Scientist: The target is a GIY-YIG domain-containing protein, with this sequence: MSFERTPCVYILASQRNGTLYVGVTSDLESRIHQHRTNAAGGFSKRYRVKRLVWFEVHEEMEPAIIREKQLKKWNRAWKLRLIKETNPQWHDLAEDFGFETLR

The starting design is a helical minibinder of 80 residues: MTREERRREVRRRARRVARRIARRVVRSGGRISGKAVRREVKRKAERIARRVDPGLNTQVVEVILIMQLQRFIRAYKALQ

Computed backbone of the complex, before any changes:
């Protein structure tokens, strides 16, 4: 079994109560960096959605992908509930990993 | 302690734990299963959070541990 992967489902926000983006990754640190530098492109670049407000660790990628698809179908109110349950202050959780504060 | 100080302490402890685990994993030559390592990472993450910052989501500490563990394993293998 390899440790090269950290399967995670995550939610980015543009700001408190802002635009939300749901993603899945096998390397959360690398993916956060890509979103912060616009290297990920697409929706997160277009809407400037970079603050990590929620994530969920999985042991395998398949369950994480299934979870991501489920969350993408959820309405906004349900996603906001997930964020508020564990991160009511909407802290950028990337700072806990050592990333600089976003400007 | 401030929030920033608590987070630095969490990262410091996680680095020490990750280094110790990585050394065992490399010295074992593959005899320690990845599942066993993940269970230990989860236990240590919970302990670090409980002792340093009980309000911190233990999954944050778990990710930090895994990231550091991967870095140390790479480093120890380069020394062989």
């Amino acid at each position: 079994m390899s440790f090269e992967r950290t399967p995670c489902v995550y939610i980015l926000a543009s700001q408190r109560n802002g635009t939300l983006y749901v993603g899945v990754t096998s390397d959360l640190e690398s993916r956060i960096h890509q979103h912060r530098t616009n290297a990920a492109g697409g929706f997160s670049k277009r809407y400037r959605v970079k603050r990590l407000v929620w994530f969920e660790v999985h042991e395998e990628m398949e369950p994480a992908i299934i979870r991501e698809k489920q969350l993408k179908k959820w309405n906004r109110a349900w996603k906001l509930r997930l964020i508020k349950e564990t991160n009511p202050q909407w802290h950028d959780l990337a700072e806990d990993f050592g990333f600089e504060t976003l400007r | 302690m401030t929030r920033e100080e608590r987070r630095r302490e969490v990262r410091r402890r996680a680095r020490r734990v990750a280094r110790r685990i990585a050394r065992r994993v490399v010295r074992s030559g593959g005899r320690i299963s990845g599942k066993a390592v993940r269970r230990e990472v989860k236990r240590k993450a919970e302990r670090i959070a409980r002792r340093v910052d009980p309000g911190l989501n233990t999954q944050v500490v778990e990710v930090i541990l895994i990231m550091q563990l991967q870095r140390f394993i790479r480093a120890y293998k380069a020394l062989q």

Where do they meet?

Colleague: The binder's third helix lies across a hydrophobic patch formed by the target's Phe55, Val57 and Phe97, and reaches its acidic Glu29. The second and third helices meet the target's Phe3, while arginines on the first pair with its Asp96. These structures, like every change in binding we discuss, are predictions rather than measurements.

Scientist: What happens with R71N, on the binder's third helix?

Colleague: Predicted binding is about the same, so the starting design stays. Arg71 forms a salt bridge with the target's Glu29, whereas the shorter, neutral asparagine finds no lasting partner. That bridge seems to contribute little.

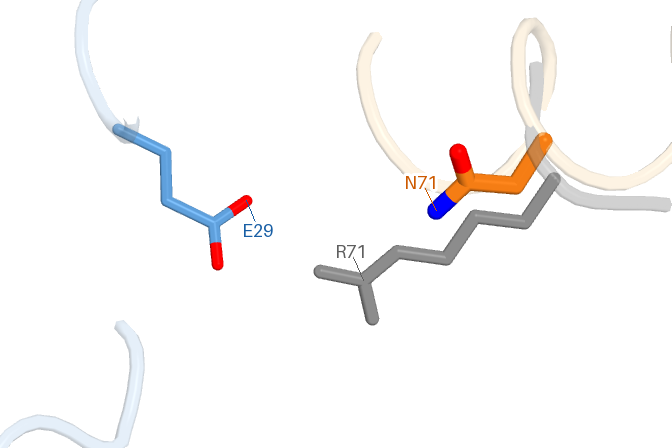
R71N beside the target's Glu29, with the old side chain in gray, the new one in orange and the target in blue. Throughout, dashed lines are the polar contacts of just the one model drawn; the text goes by what most predictions agree on, which may be fewer bonds.

Scientist: What about G34A and R38Y on the second helix, with V60R on the third?

Colleague: That variant is a poorer predicted binder and is set aside. Originally, the binder's Gly34 grazes the target's Phe3, and Arg38 rests against that ring while hydrogen bonding to the neighboring Ser2 backbone. Val60 sits against the target's Phe55, Asp96 and Phe97. The variant cannot be placed reliably. Pushing a charge among aromatic rings may be costly, but the edits' effects cannot be separated.

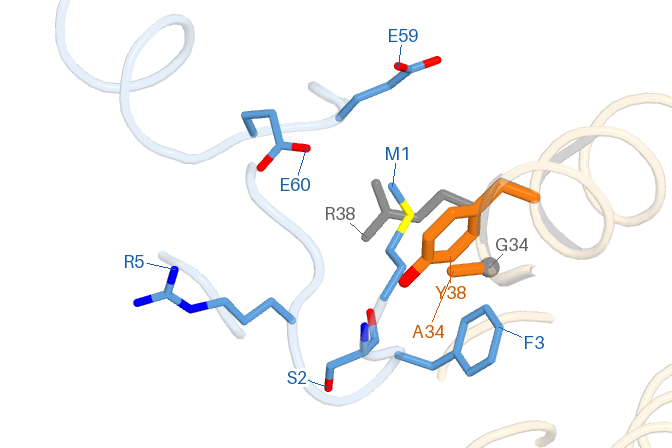
R38Y and G34A laid onto the earlier design's pose, near the target's Ser2, Phe3 and Glu59.

Scientist: And I64V, on the third helix?

Colleague: It is more likely to bind, by the model, and becomes the best design so far. Valine is one carbon smaller, yet touches the target's Phe97 as isoleucine does. Elsewhere, the binder's Arg7 gains a salt bridge with the target's Glu95. That may help, though the local contacts do not explain the gain.

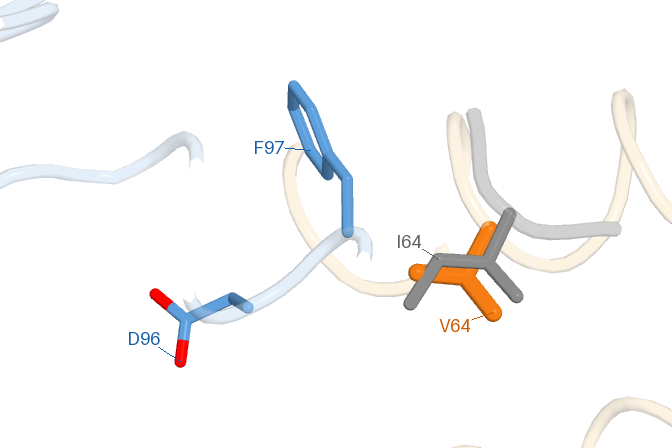
I64V with the target's Asp96 and Phe97.

Scientist: What does Q70R do, farther along that helix?

Colleague: It makes a far better predicted binder and is carried forward with I64V. Gln70 hydrogen bonds to the backbone of the target's Phe3 and Glu4. Arginine keeps the Glu4 bond and adds salt bridges to the target's Asp27 and Glu29, while the binder's Arg3 gains links to the target's Asp92 and Glu95. A long, positive side chain plausibly suits this acidic spot, although that does not make charge essential.

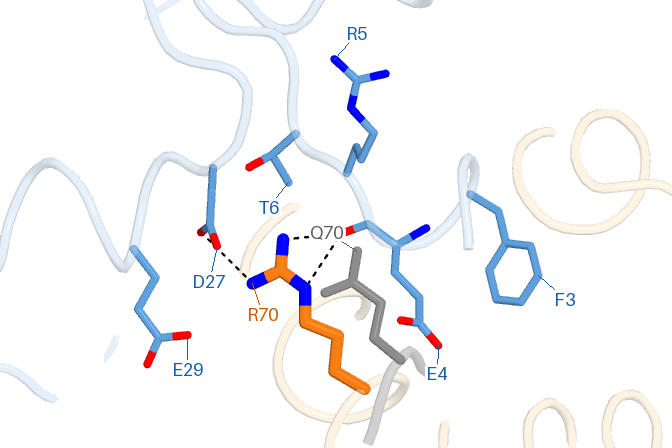
Q70R among the target's Phe3, Glu4, Asp27 and Glu29.

Scientist: Suppose G34A comes with V60F and M67L on the third helix?

Colleague: The model makes this variant far less likely to bind, and none of it is kept. Before the edits, the binder's Val60 meets the target's Phe55 and Asp96, Met67 meets its Glu29 and Phe97, and Gly34 skims its Ser2 and Phe3. Afterward, no dependable arrangement emerges. Phenylalanine might crowd the patch, but either companion edit could also be responsible.

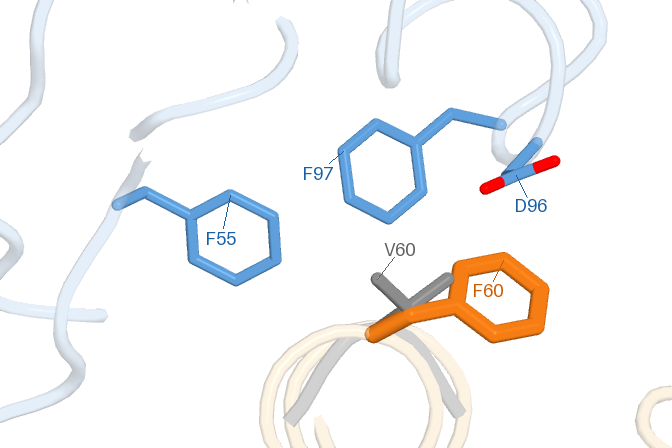
V60F with the target's Phe55, Asp96 and Phe97.

Scientist: How does Y76F fare, near the third helix's end?

Colleague: It is about as likely to bind, by the model, so Tyr76 stays. The edit removes a hydroxyl group, and neither ring has a persistent contact with the target, which probably explains the indifference.

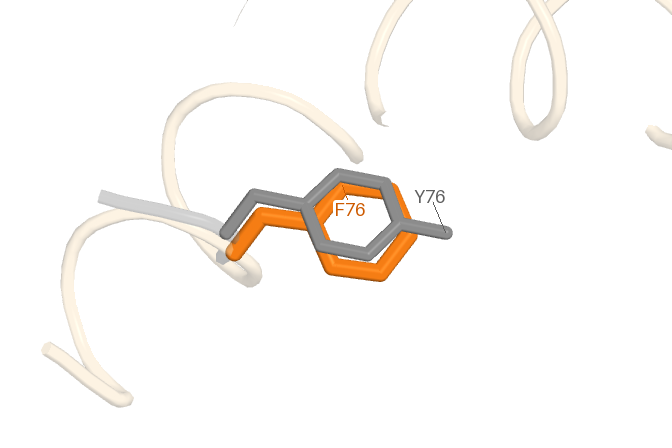
Y76F, with no target residue near enough to be drawn.

Scientist: What about V60I, E62Y and M67I, all on the third helix?

Colleague: Together they give a better predicted binder, and all three join the best design so far. Ile60 keeps the contacts with the target's Phe55 and Asp96, and Ile67 keeps those with its Glu29 and Phe97. Tyr62 leans against the target's Val57, which glutamate only brushes. Closer hydrophobic packing and less negative charge near an acidic target could both help, but no single edit can take the credit.

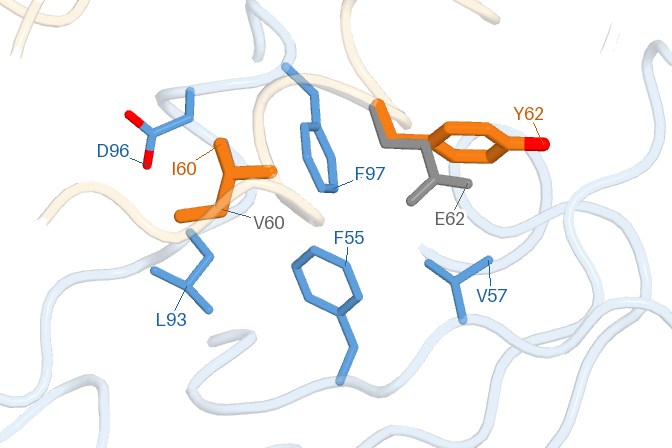
V60I and E62Y with the target's Phe55, Val57, Asp96 and Phe97.

Scientist: And R38I, Q59F and R70N together?

Colleague: This is a far poorer predicted binder, and it is dropped. In the best design so far, Arg38 touches the target's Phe3, Arg70 pairs with its Asp27 and Glu29, and Gln59, early in the third helix, hydrogen bonds to its Val57 backbone. The variant has no trustworthy placement. Phenylalanine's side chain cannot make that hydrogen bond, and both positive charges go, but which loss matters is unresolved.

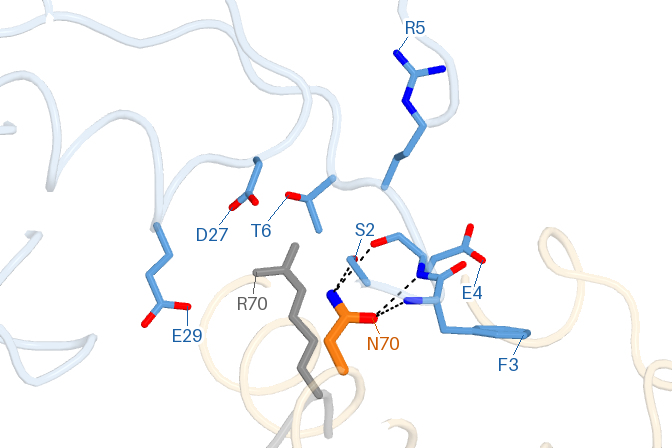
R70N with the target's Phe3, Glu4, Asp27 and Glu29.

Scientist: What comes of V63L, within the third helix?

Colleague: By the model, it is less likely to bind, so Val63 remains. Valine sits against the target's Phe55 and Phe97. Leucine also reaches its Thr6, Cys8, Leu28 and Val57, but the binder's Val25 loses the target's Phe3, and Ile66 loses its Glu4. The extra bulk may disturb the fit elsewhere, so touching more residues need not help.

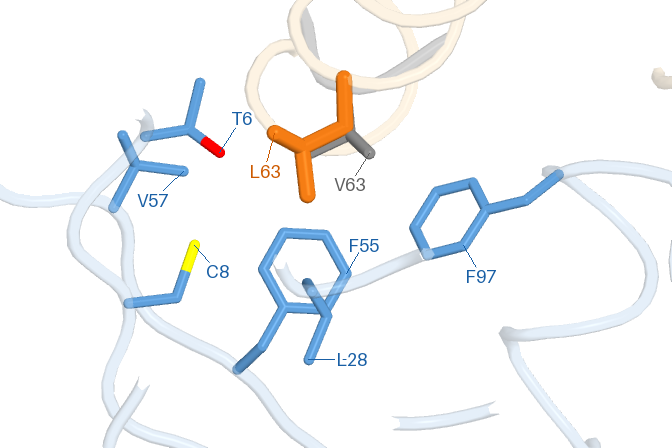
V63L among the target's Thr6, Cys8, Leu28, Phe55, Val57 and Phe97.

Scientist: How about I60L, V63Y and I66Q along that helix?

Colleague: Binding is far less likely, by the model, and the edits are discarded. Leu60 trades the target's Phe55 for Phe97. Tyr63 also leaves Phe55, reaching toward the target's Cys8, Leu28 and Glu29, and Gln66 gives up isoleucine's contacts with its Glu4 and Thr6. The binder shifts, and its Arg7 loses the bridge to the target's Glu95. Crowding at position 63 would fit the leucine result, though it is not isolated here.

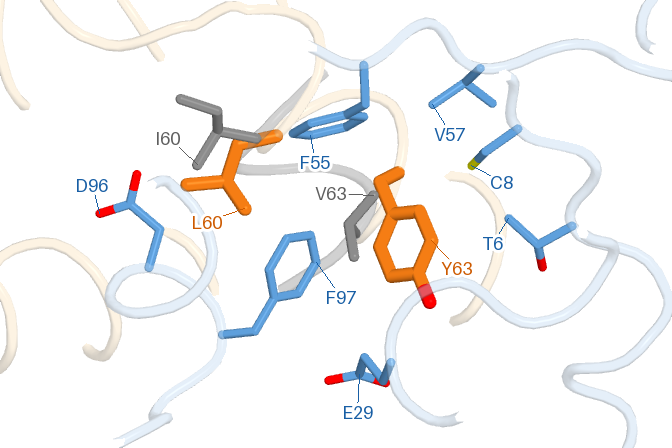
V63Y and I60L with the target's Cys8, Glu29, Phe55, Asp96 and Phe97.

Scientist: What does R71K do?

Colleague: Predicted binding hardly moves, and arginine is retained. Lysine keeps the positive charge but not the salt bridge to the target's Glu29. As with asparagine, that bridge appears dispensable.

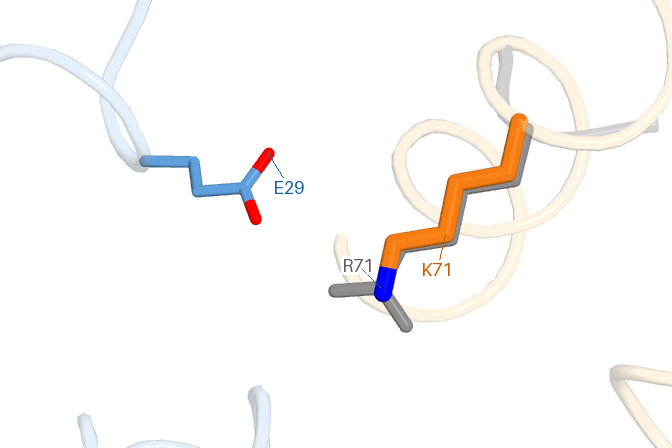
R71K beside the target's Glu29.

Scientist: And R11Q, on the first helix?

Colleague: It is a comparable predicted binder and is not adopted. Arg11 only skirts the target's Glu95, Asp96 and Gly98, while glutamine hydrogen bonds to the Asp96 backbone. Such a bond may gain little over bonding to water.

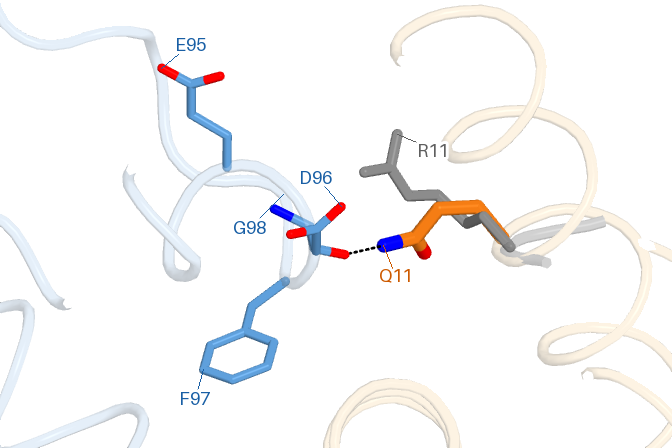
R11Q near the target's Glu95, Asp96 and Gly98.

Scientist: What happens when R38Y, I66Y and R70Q are combined?

Colleague: The result is a poorer predicted binder, so the best design so far stands. Tyr38 leaves the target's Phe3 for its His58 and Glu59. Tyr66 keeps isoleucine's neighbors and hydrogen bonds to the target's backbone from Phe3 to Arg5. Gln70 bonds to that backbone too, but lacks arginine's salt bridges. The new bonds apparently do not offset the combined disruption.

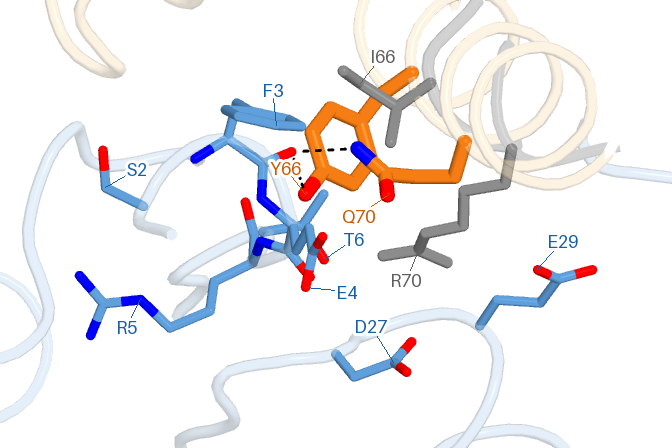
I66Y and R70Q with the target's Phe3, Glu4, Arg5, Asp27 and Glu29.

Scientist: And R70N by itself?

Colleague: The model finds it about equally likely to bind, and Arg70 stays. Asparagine loses the salt bridges but keeps the bond to the target's Glu4 backbone and touches its Phe3. Meanwhile, the binder's Arg38 leaves Phe3 to pair with Glu4, which may compensate. So the bridges from position 70 are not essential in this design, and R70N alone does not explain the large loss seen with R38I and Q59F.

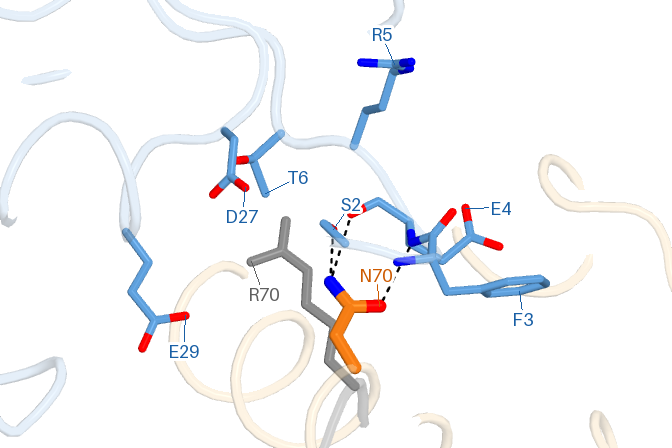
R70N among the target's Phe3, Glu4, Asp27 and Glu29.

Scientist: What about G34P, R38Y and I66Y?

Colleague: That variant is less likely to bind, by the model, and is not kept. Pro34 meets the target's Met1 and Phe3, where glycine makes only glancing contact. Tyr38 again turns to the target's His58 and Glu59, Tyr66 bonds to its Phe3 and Arg5 backbone, and the binder's Leu69 loses Phe3. Both variants with this tyrosine pair lose that contact and fare worse, suggesting that the pair disturbs the packing around Phe3.

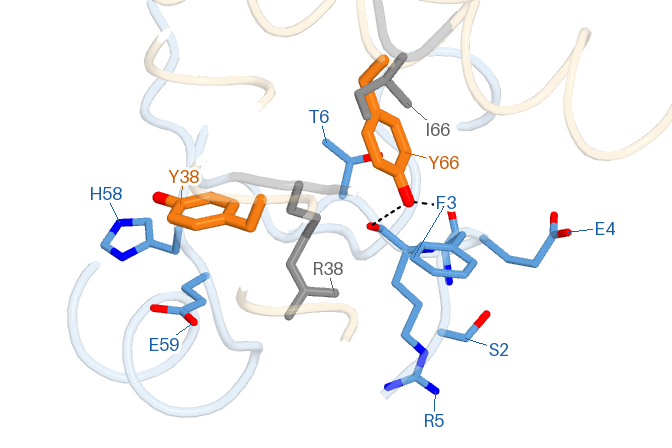
I66Y and R38Y with the target's Phe3, Arg5, His58 and Glu59.

Scientist: How does R38K fare?

Colleague: Predicted binding is essentially unchanged, so Arg38 remains. Lysine, also long and positive, preserves the contact with the target's Phe3. It adds a hydrogen bond to the target's Glu59 backbone, without evident benefit.

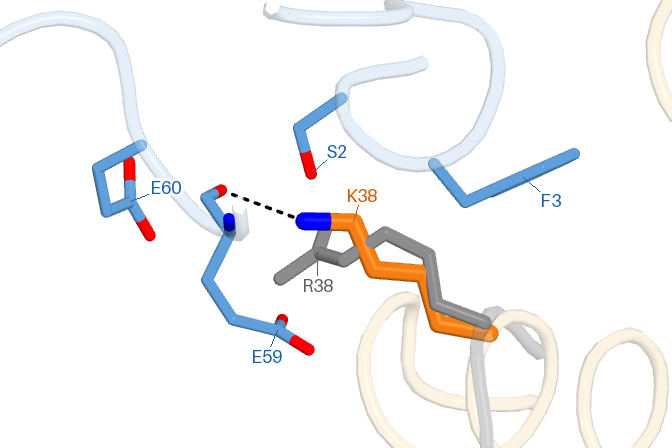
R38K with the target's Phe3 and Glu59.

Scientist: Which design is best overall?

Colleague: The one carrying V60I, E62Y, I64V, M67I and Q70R. It is a far better predicted binder than the start, with a confidently modelled interface. Its sequence is: MTREERRREVRRRARRVARRIARRVVRSGGRISGKAVRREVKRKAERIARRVDPGLNTQIVYVVLIIQLRRFIRAYKALQ

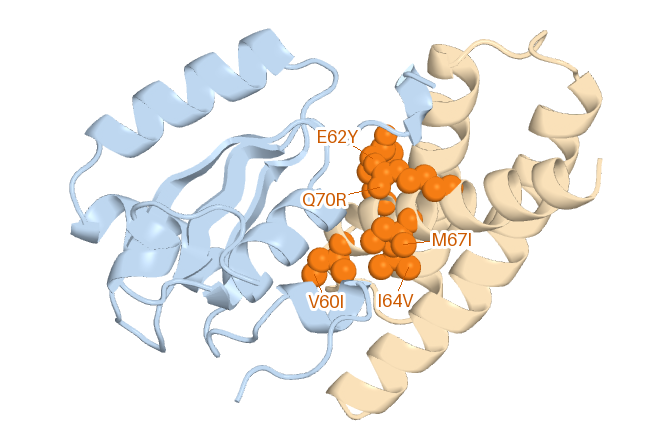
The whole final complex, with the target in pale blue, the binder in pale orange and side chains that differ from the start as orange spheres.

Scientist: So what does this target want from a binder?

Colleague: The predictions favor moderately sized hydrophobic side chains at binder positions 60, 63, 64 and 67, covering the target's Phe55 and Phe97. Beside them, the binder's Gln59 and Tyr62 meet the target's Val57, and Ile66 meets its Glu4 and Thr6. The target's Phe3 is surrounded by the binder's Val25, Val37, Leu69 and Ile73, with arginine or lysine at position 38.

Around this core, they favor polar partners for acidic surfaces. The binder's Arg3 and Arg7 serve the target's Glu95 and Asp96 region. Arg70 bonds to the target's Glu4 backbone and pairs with its Asp27 and Glu29, though asparagine does about as well in the final design. Binder positions 11, 71 and 76 tolerate the edits tried.

The predictions argue against enlarging the binder's Val63. Less certainly, since these edits come only in combinations, they also discourage arginine or phenylalanine at 60, phenylalanine at 59, and paired tyrosines at 38 and 66.